The binder studied here, a nanobody, covers a mostly helical surface of a putative LysR-type transcriptional regulator from Shigella, where nonpolar and aromatic side chains lie beside acidic ones.

Target sequence: MLNSWPLAKDLQVLVEIVHSGSFSAAAATLGQTPAFVTKRIQILENTLATTLLNRSARGVVLTESGQRCYEHALEILTQYQRLVDDVTQIKRARRG

Starting nanobody: EVQLVESGGGLVQAGGSLRLSCVASGITFFDGATAWYRQPPGNERDWVATISKDITYYADSVKGRFTVSRDNAKNTLYLQMNSLEPEDTATYYCWDYKNSIWGQGTLVTVSS

Computed backbone of the complex, before any changes:
């Protein structure tokens, strides 16, 4: 049951690979090895039964499914941040 | 076919502000994700911010200081940069995820 859903952590890994443009750079940012990052993406792709990333001469490129996944990942992770903010009662203070 | 052209870079004092623009041509403006990246001198290109639909997402180093937006009528992506620091010195690039294309970049230099 739990393993039939993409893990939020794996969505973070995808987002970091997309943002940094390489698996090794994403690994460095996440404090992990490139092998770890590669494995988490393989697990995510298996969970979603689709390929999300391809390598090209210009680096890492999103597939069509990958683009949709990246966009949804941004929304999901934003909602995770809102959950954390609301639950910890980090002041809803507006700076400014 | 698609071209992205950044502008608005320049020399600015620490604490100052700049607004960058990226104009897209060869397409009708898109609902897909578009982003700003930057490449500090001697370093790799870093992600700065992404906008997709109504969602904006920022690198931790720029949260609260930078705002990404876009104007579909003008096919233009913007980056408003406030409270600039010397570490923000970089060439800033516009990126379109759908077409996998970069702009040519605009240099921002922040002096202390």

Numbering runs sequentially along each chain and follows no antibody scheme. At the outset, the binder's framework residues Tyr37 and Trp47 meet target His19. In the first binding loop (CDR1), Ala33 lies against target Tyr70. In CDR2, Thr50, Ile55 and Tyr57 gather around target Leu74, and in CDR3, Tyr97 reaches target Val18, Leu62 and Tyr70.

All structures, and all verdicts on whether binding rises, falls or holds steady, are computed rather than measured. Each candidate is made from the best design so far, called the template.

The first candidate is Lys53Ile + Ile55Thr, both in CDR2. Lys53 has no steady partner, while Ile55 rests on target Leu74 and Glu75. The pair scores below the template. Neither new residue holds a contact, so the loss of isoleucine's nonpolar packing is a likely cause.

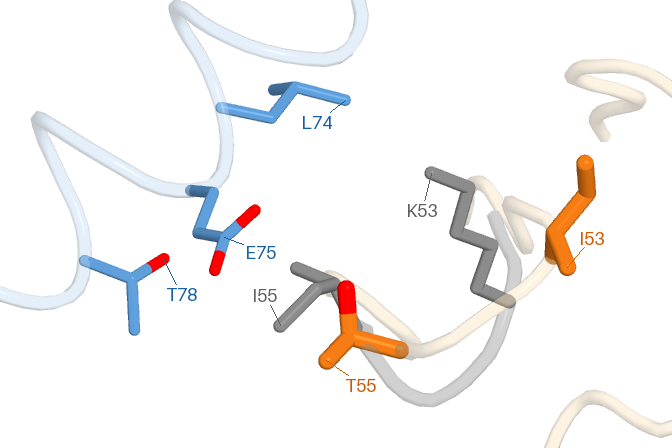
Lys53Ile + Ile55Thr near target Leu74, Glu75 and Thr78, with old side chains gray, new ones orange and target residues blue. In every panel, a dashed line is a polar contact in that particular model; the text goes by what most predictions agree on, which may be fewer bonds.

Ser52Phe + Tyr97Ile alters a CDR2 serine that grazes target Glu71 and the CDR3 tyrosine that covers target Val18 and Leu62 and hydrogen-bonds to Tyr70. It is predicted to boost binding and becomes the template. Phe52 spreads over target Glu71, Leu74 and Glu75, while Ile97 keeps Leu62 and Tyr70. Binder Lys53 gains a salt bridge to target Glu75 and binder Trp95 reaches target Val18, although binder Thr50 loses its packing. The added ring plausibly covers the helix better, but either replacement could be responsible.

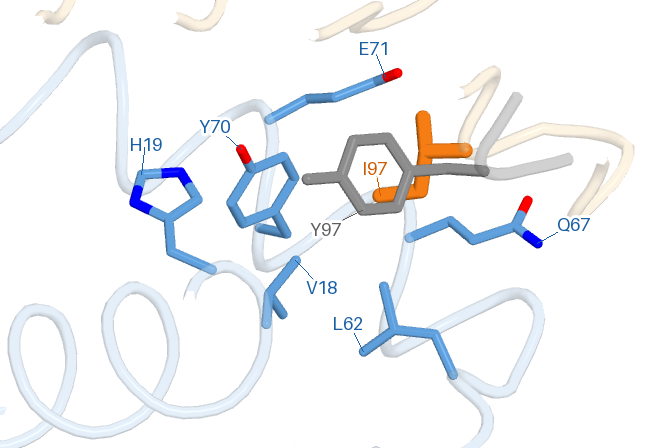
Tyr97Ile among target Val18, Leu62 and Tyr70.

In Gly32Met + Thr50Tyr, the CDR1 glycine only brushes target Glu71, and the threonine by now hydrogen-bonds to target His19. The candidate scores far below the template. No reliable binding arrangement emerges, perhaps because there is too little room for two much larger side chains.

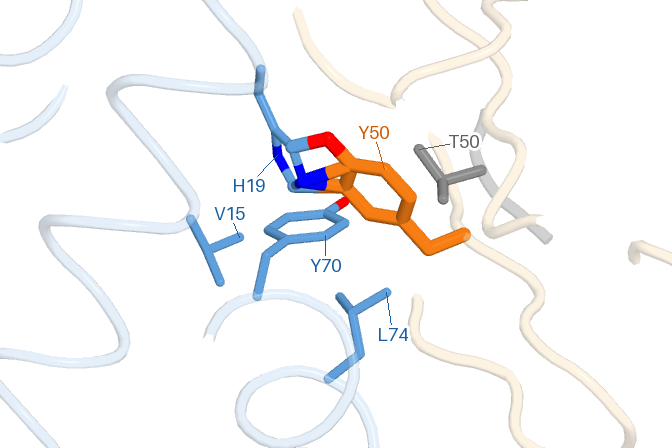
Thr50Tyr beside target His19, Tyr70 and Leu74.

Ala33Lys + Lys53His replaces the alanine that touches target Tyr70 and bonds through its backbone to Glu71, along with the lysine paired with target Glu75. This is expected to hurt badly. The binder cannot be placed with confidence. A long lysine may crowd the close approach at position 33, and histidine, mostly uncharged, would make a poor salt bridge.

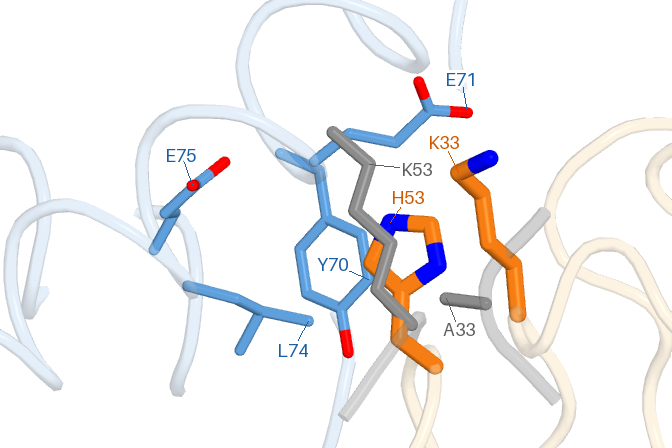
Ala33Lys + Lys53His with target Tyr70, Glu71 and Glu75.

Next comes Phe52Arg + Trp95Met. Phe52 covers target Glu71, Leu74 and Glu75, and Trp95 in CDR3 leans on target Val18. Predicted binding is greatly diminished, and no dependable complex results. Removing two aromatic surfaces may cost more than arginine could recover from the nearby glutamates.

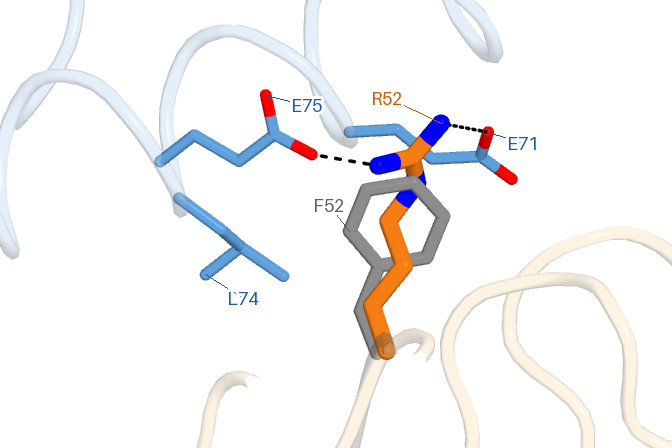
Phe52Arg facing target Glu71, Leu74 and Glu75.

Phe52Met + Tyr57Ile changes the same phenylalanine and a tyrosine that lies on target Leu74 and hydrogen-bonds to Thr78 and the Leu74 backbone. The candidate scores about level with the template, which is retained. Met52 touches the same residues as the ring did, and Ile57 contacts target His19. A sizable nonpolar group at 52 may therefore suffice, and the tyrosine's hydrogen bonds appear dispensable.

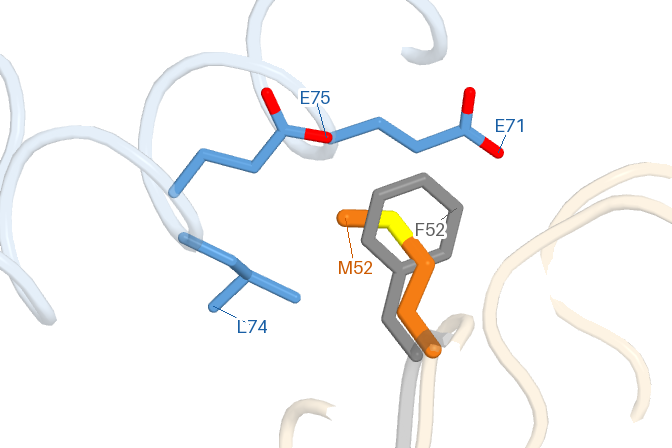
Phe52Met over target Glu71, Leu74 and Glu75.

Gly32Asn + Phe52Asn puts amides in place of the glycine near target Glu71 and the ring spanning Glu71, Leu74 and Glu75. It is expected to hurt. Asn32 still only grazes Glu71, and Asn52 retains that partner alone. The salt bridge from binder Lys53 also disappears. A short polar side chain probably cannot cover this stretch of helix.

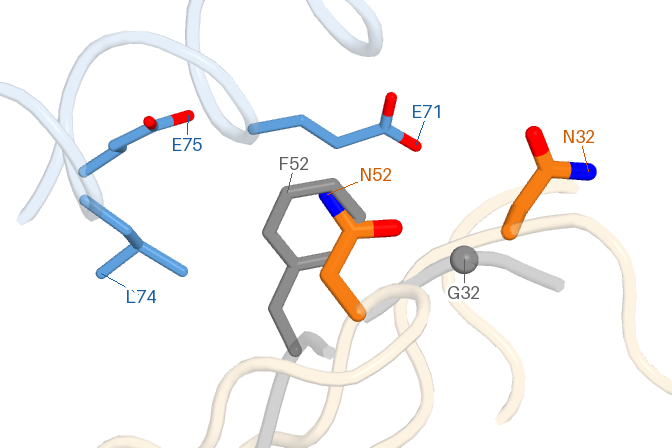
Gly32Asn + Phe52Asn near target Glu71, Leu74 and Glu75.

In CDR3, Ile97Phe + Lys98Leu exchanges an isoleucine resting on target Leu62 and Tyr70 and a lysine just within reach of target Gln67. The result scores far below the template, with no trustworthy placement. Bulk at 97 is an incomplete explanation, since tyrosine fits there in the starting design. Losing a positive charge near an acidic surface may also matter.

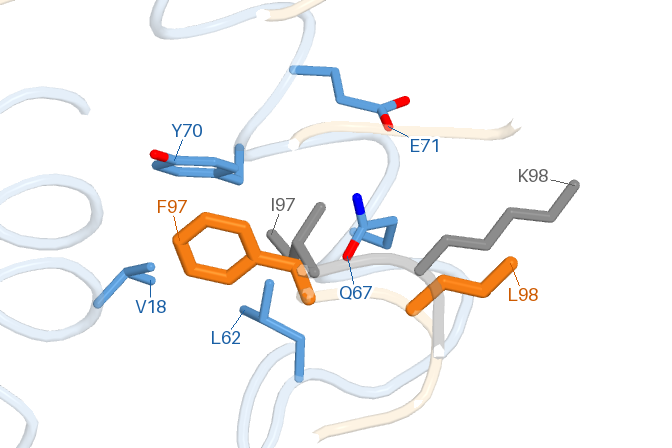
Ile97Phe + Lys98Leu with target Leu62, Gln67, Tyr70 and Glu71.

Ile55Phe + Lys98Phe introduces rings where the isoleucine touches target Glu75 and the lysine skims target Gln67. It is predicted to diminish binding sharply. The complex is too uncertain to inspect, but crowding at 55 and loss of charge at 98 are both plausible causes.

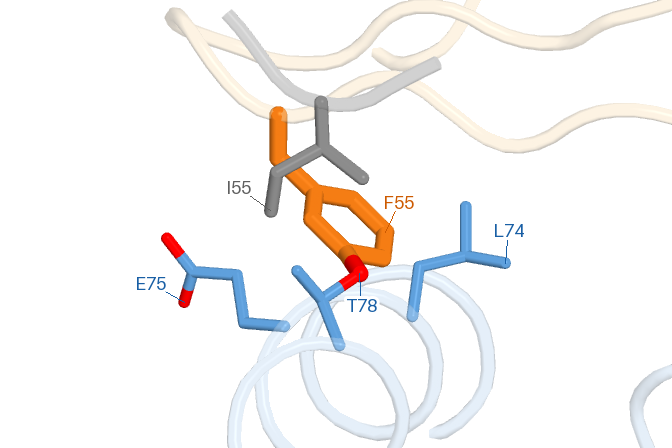
Ile55Phe beside target Leu74, Glu75 and Thr78.

Thr50Arg + Lys53Tyr acts on two polar links, the threonine's hydrogen bond to target His19 and the lysine's salt bridge to target Glu75. The pair is expected to hurt severely and yields no convincing complex. Arginine may be too long for the threonine's space, and tyrosine cannot supply lysine's charge.

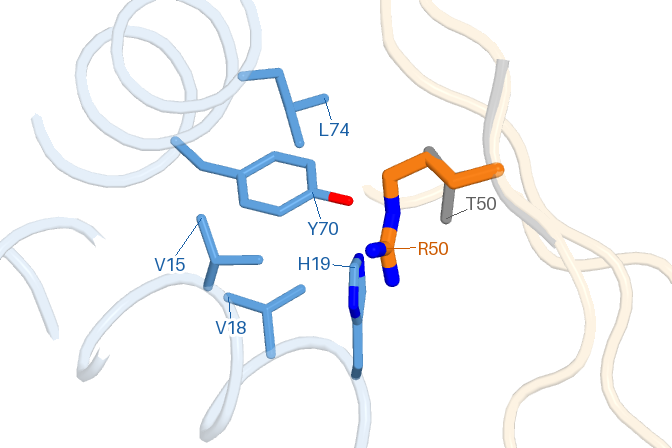
Thr50Arg, overlaid on the template's pose, with target His19, Tyr70 and Leu74.

With Ala33Leu + Ile55Val, the side chain against target Tyr70 grows and the one against target Glu75 shrinks. This candidate scores far below the template, and its position on the target is unresolved. As with lysine at 33, a larger residue might push the binder's backbone away from target Glu71, though valine may share the blame.

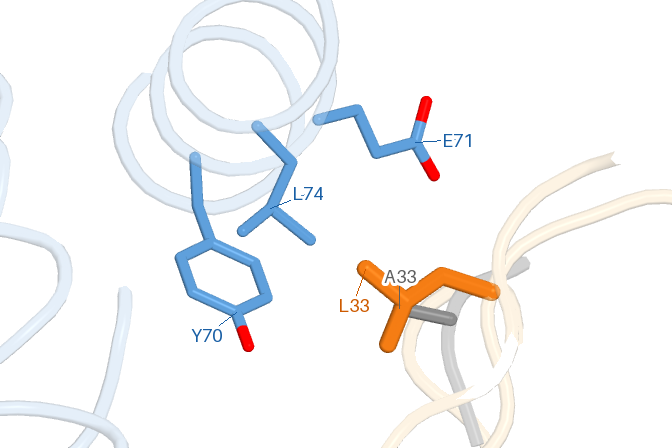
Ala33Leu next to target Tyr70, Glu71 and Leu74.

Gly32Pro + Phe52Ser stiffens the loop beside target Glu71 and restores serine in place of the ring on Glu71, Leu74 and Glu75. Binding is predicted to diminish greatly. Both new residues make only glancing contact, binder Ala33 loses its packing with target Tyr70, and binder Ile97 leaves target Leu62. Proline may distort CDR1, compounding the loss of the ring.

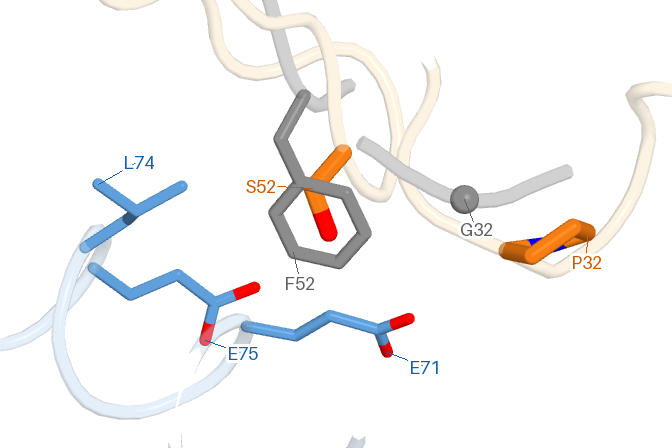
Gly32Pro + Phe52Ser near target Glu71, Leu74 and Glu75.

Ile55Leu + Tyr57Ala reshapes the residue on target Glu75 and truncates the tyrosine bonded to target Leu74 and Thr78. It scores below the template. Leu55 reaches Leu74, Glu75 and Thr78, but Ala57 has no lasting contact, which suggests that wider packing at 55 cannot offset so small a residue at 57.

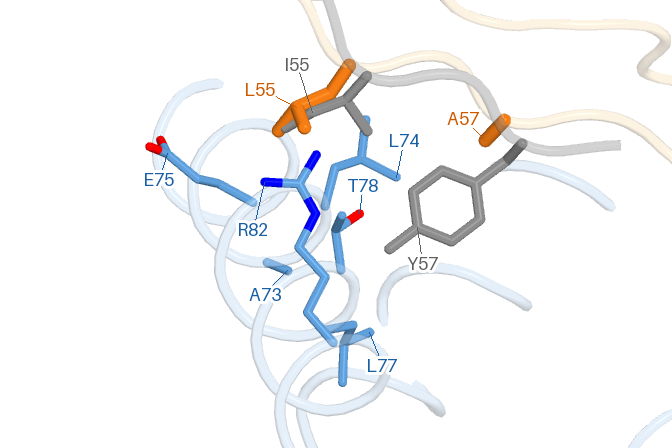
Ile55Leu + Tyr57Ala along target Leu74, Glu75 and Thr78.

Tyr57Leu + Lys98Arg replaces that same tyrosine on target Leu74 and Thr78, together with the lysine at the fringe of target Gln67. It is expected to help, and both replacements pass into the template. Leu57 only brushes target His19 and Leu74, whereas Arg98 forms a salt bridge with target Glu71, despite lying against the like-charged target Arg68. Binder Ile55 gains target Leu74, and binder Ser100 bonds to target Gln67. The new charge pair is the likeliest benefit, although it is not tested alone.

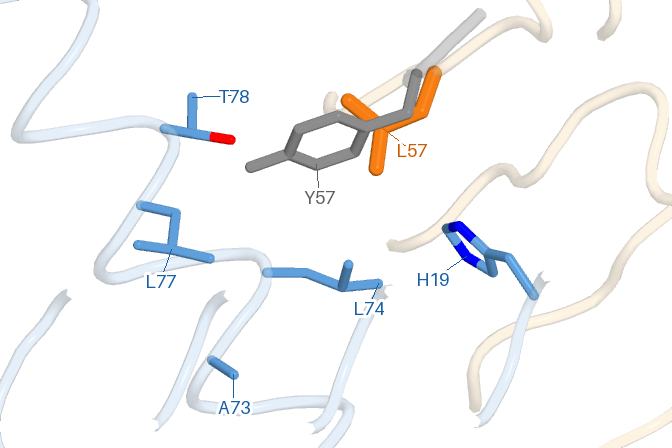
Tyr57Leu among target His19, Leu74 and Thr78.

Leu57Val + Arg98Tyr revisits the lightly engaged leucine and the arginine paired with target Glu71. The candidate is predicted to diminish binding. Val57 grazes target Leu74 and Thr78, Tyr98 touches target Gln67 and hydrogen-bonds to Glu71, and binder Trp95 and Ser100 lose contacts. A neutral hydrogen bond may be a poor substitute for the salt bridge.

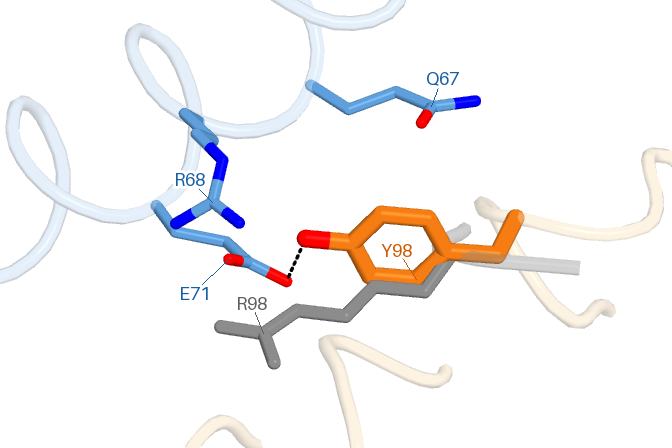
Arg98Tyr with target Gln67, Arg68 and Glu71.

In Asp54Glu + Ile55His, the CDR2 aspartate has no steady partner, while the isoleucine now spans target Leu74, Glu75 and Thr78. The pair scores below the template. Glu54 remains unengaged and His55 keeps only Glu75, so the polar ring probably fits this patch less well than isoleucine does.

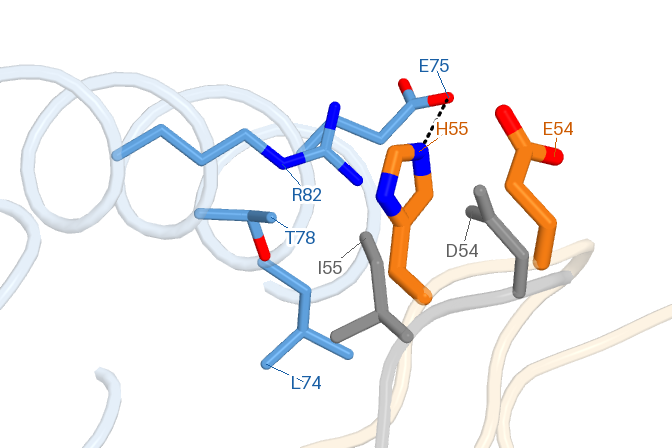
Asp54Glu + Ile55His near target Leu74, Glu75, Thr78 and Arg82.

Thr34Met + Ile97Asn changes a CDR1 threonine with no regular target contact and an isoleucine that now touches target Leu62, Gln67 and Tyr70, with a backbone hydrogen bond to Gln67. It scores above the template and succeeds it. Asn97 gives up Leu62 but adds hydrogen bonds to target Glu71 and the Gln67 backbone. Binder Ala33, Thr50 and Trp95 gain contacts, while Ser100 loses its bond. An amide seems to suit this polar edge, although Met34, still without a steady contact, could act indirectly.

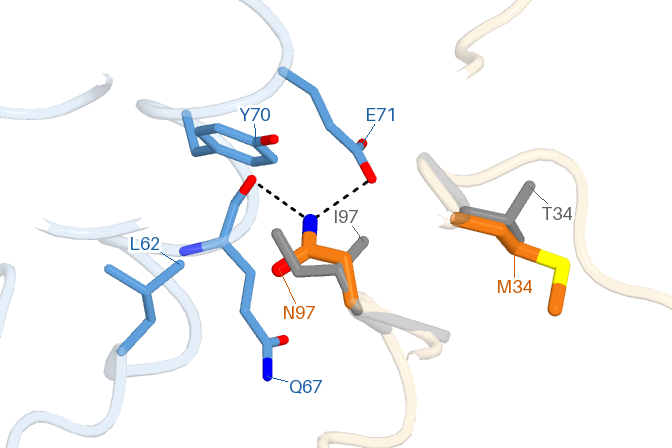
Thr34Met + Ile97Asn with target Leu62, Gln67, Tyr70 and Glu71.

The best design overall thus carries Thr34Met + Ser52Phe + Tyr57Leu + Tyr97Asn + Lys98Arg. It scores far above the starting nanobody, and its interface is predicted with confidence.

Final nanobody: EVQLVESGGGLVQAGGSLRLSCVASGITFFDGAMAWYRQPPGNERDWVATIFKDITLYADSVKGRFTVSRDNAKNTLYLQMNSLEPEDTATYYCWDNRNSIWGQGTLVTVSS

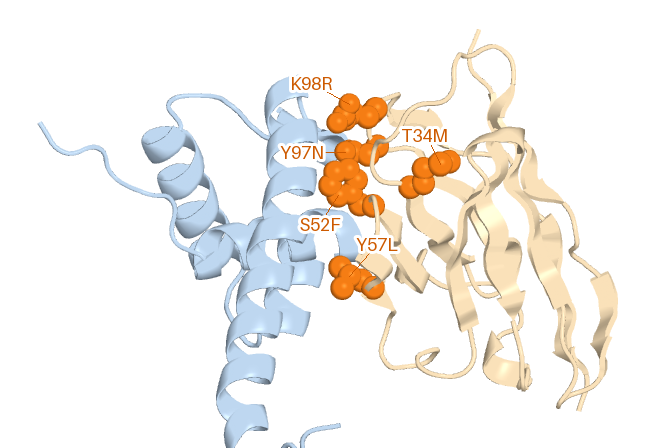
The whole final complex, with the target pale blue, the binder pale orange and side chains that differ from the start as orange spheres.

Against this target, the predictions favor nonpolar cover flanked by complementary charges. The target helix around Leu74 is best matched by a large nonpolar residue at binder position 52, phenylalanine or perhaps methionine, and by isoleucine at 55. Leucine serves at 57. Binder Lys53 and Arg98 pair with target Glu75 and Glu71, respectively, and binder Asp54 pairs with target Arg82 in the final model. Binder Asn97 supplies hydrogen bonds to target Gln67 and Glu71, while the rings of binder Tyr37, Trp47 and Trp95 cover target Val18, His19 and Tyr70.

The predictions disfavor bulky residues in place of binder Ala33 and Thr50, small or polar ones at 52, alanine at 57, and the loss of positive charge at 53 or 98. Every candidate that replaces binder Gly32 or Ile55 also scores lower. Because all replacements come in pairs, each of these preferences remains an inference from the pattern across candidates.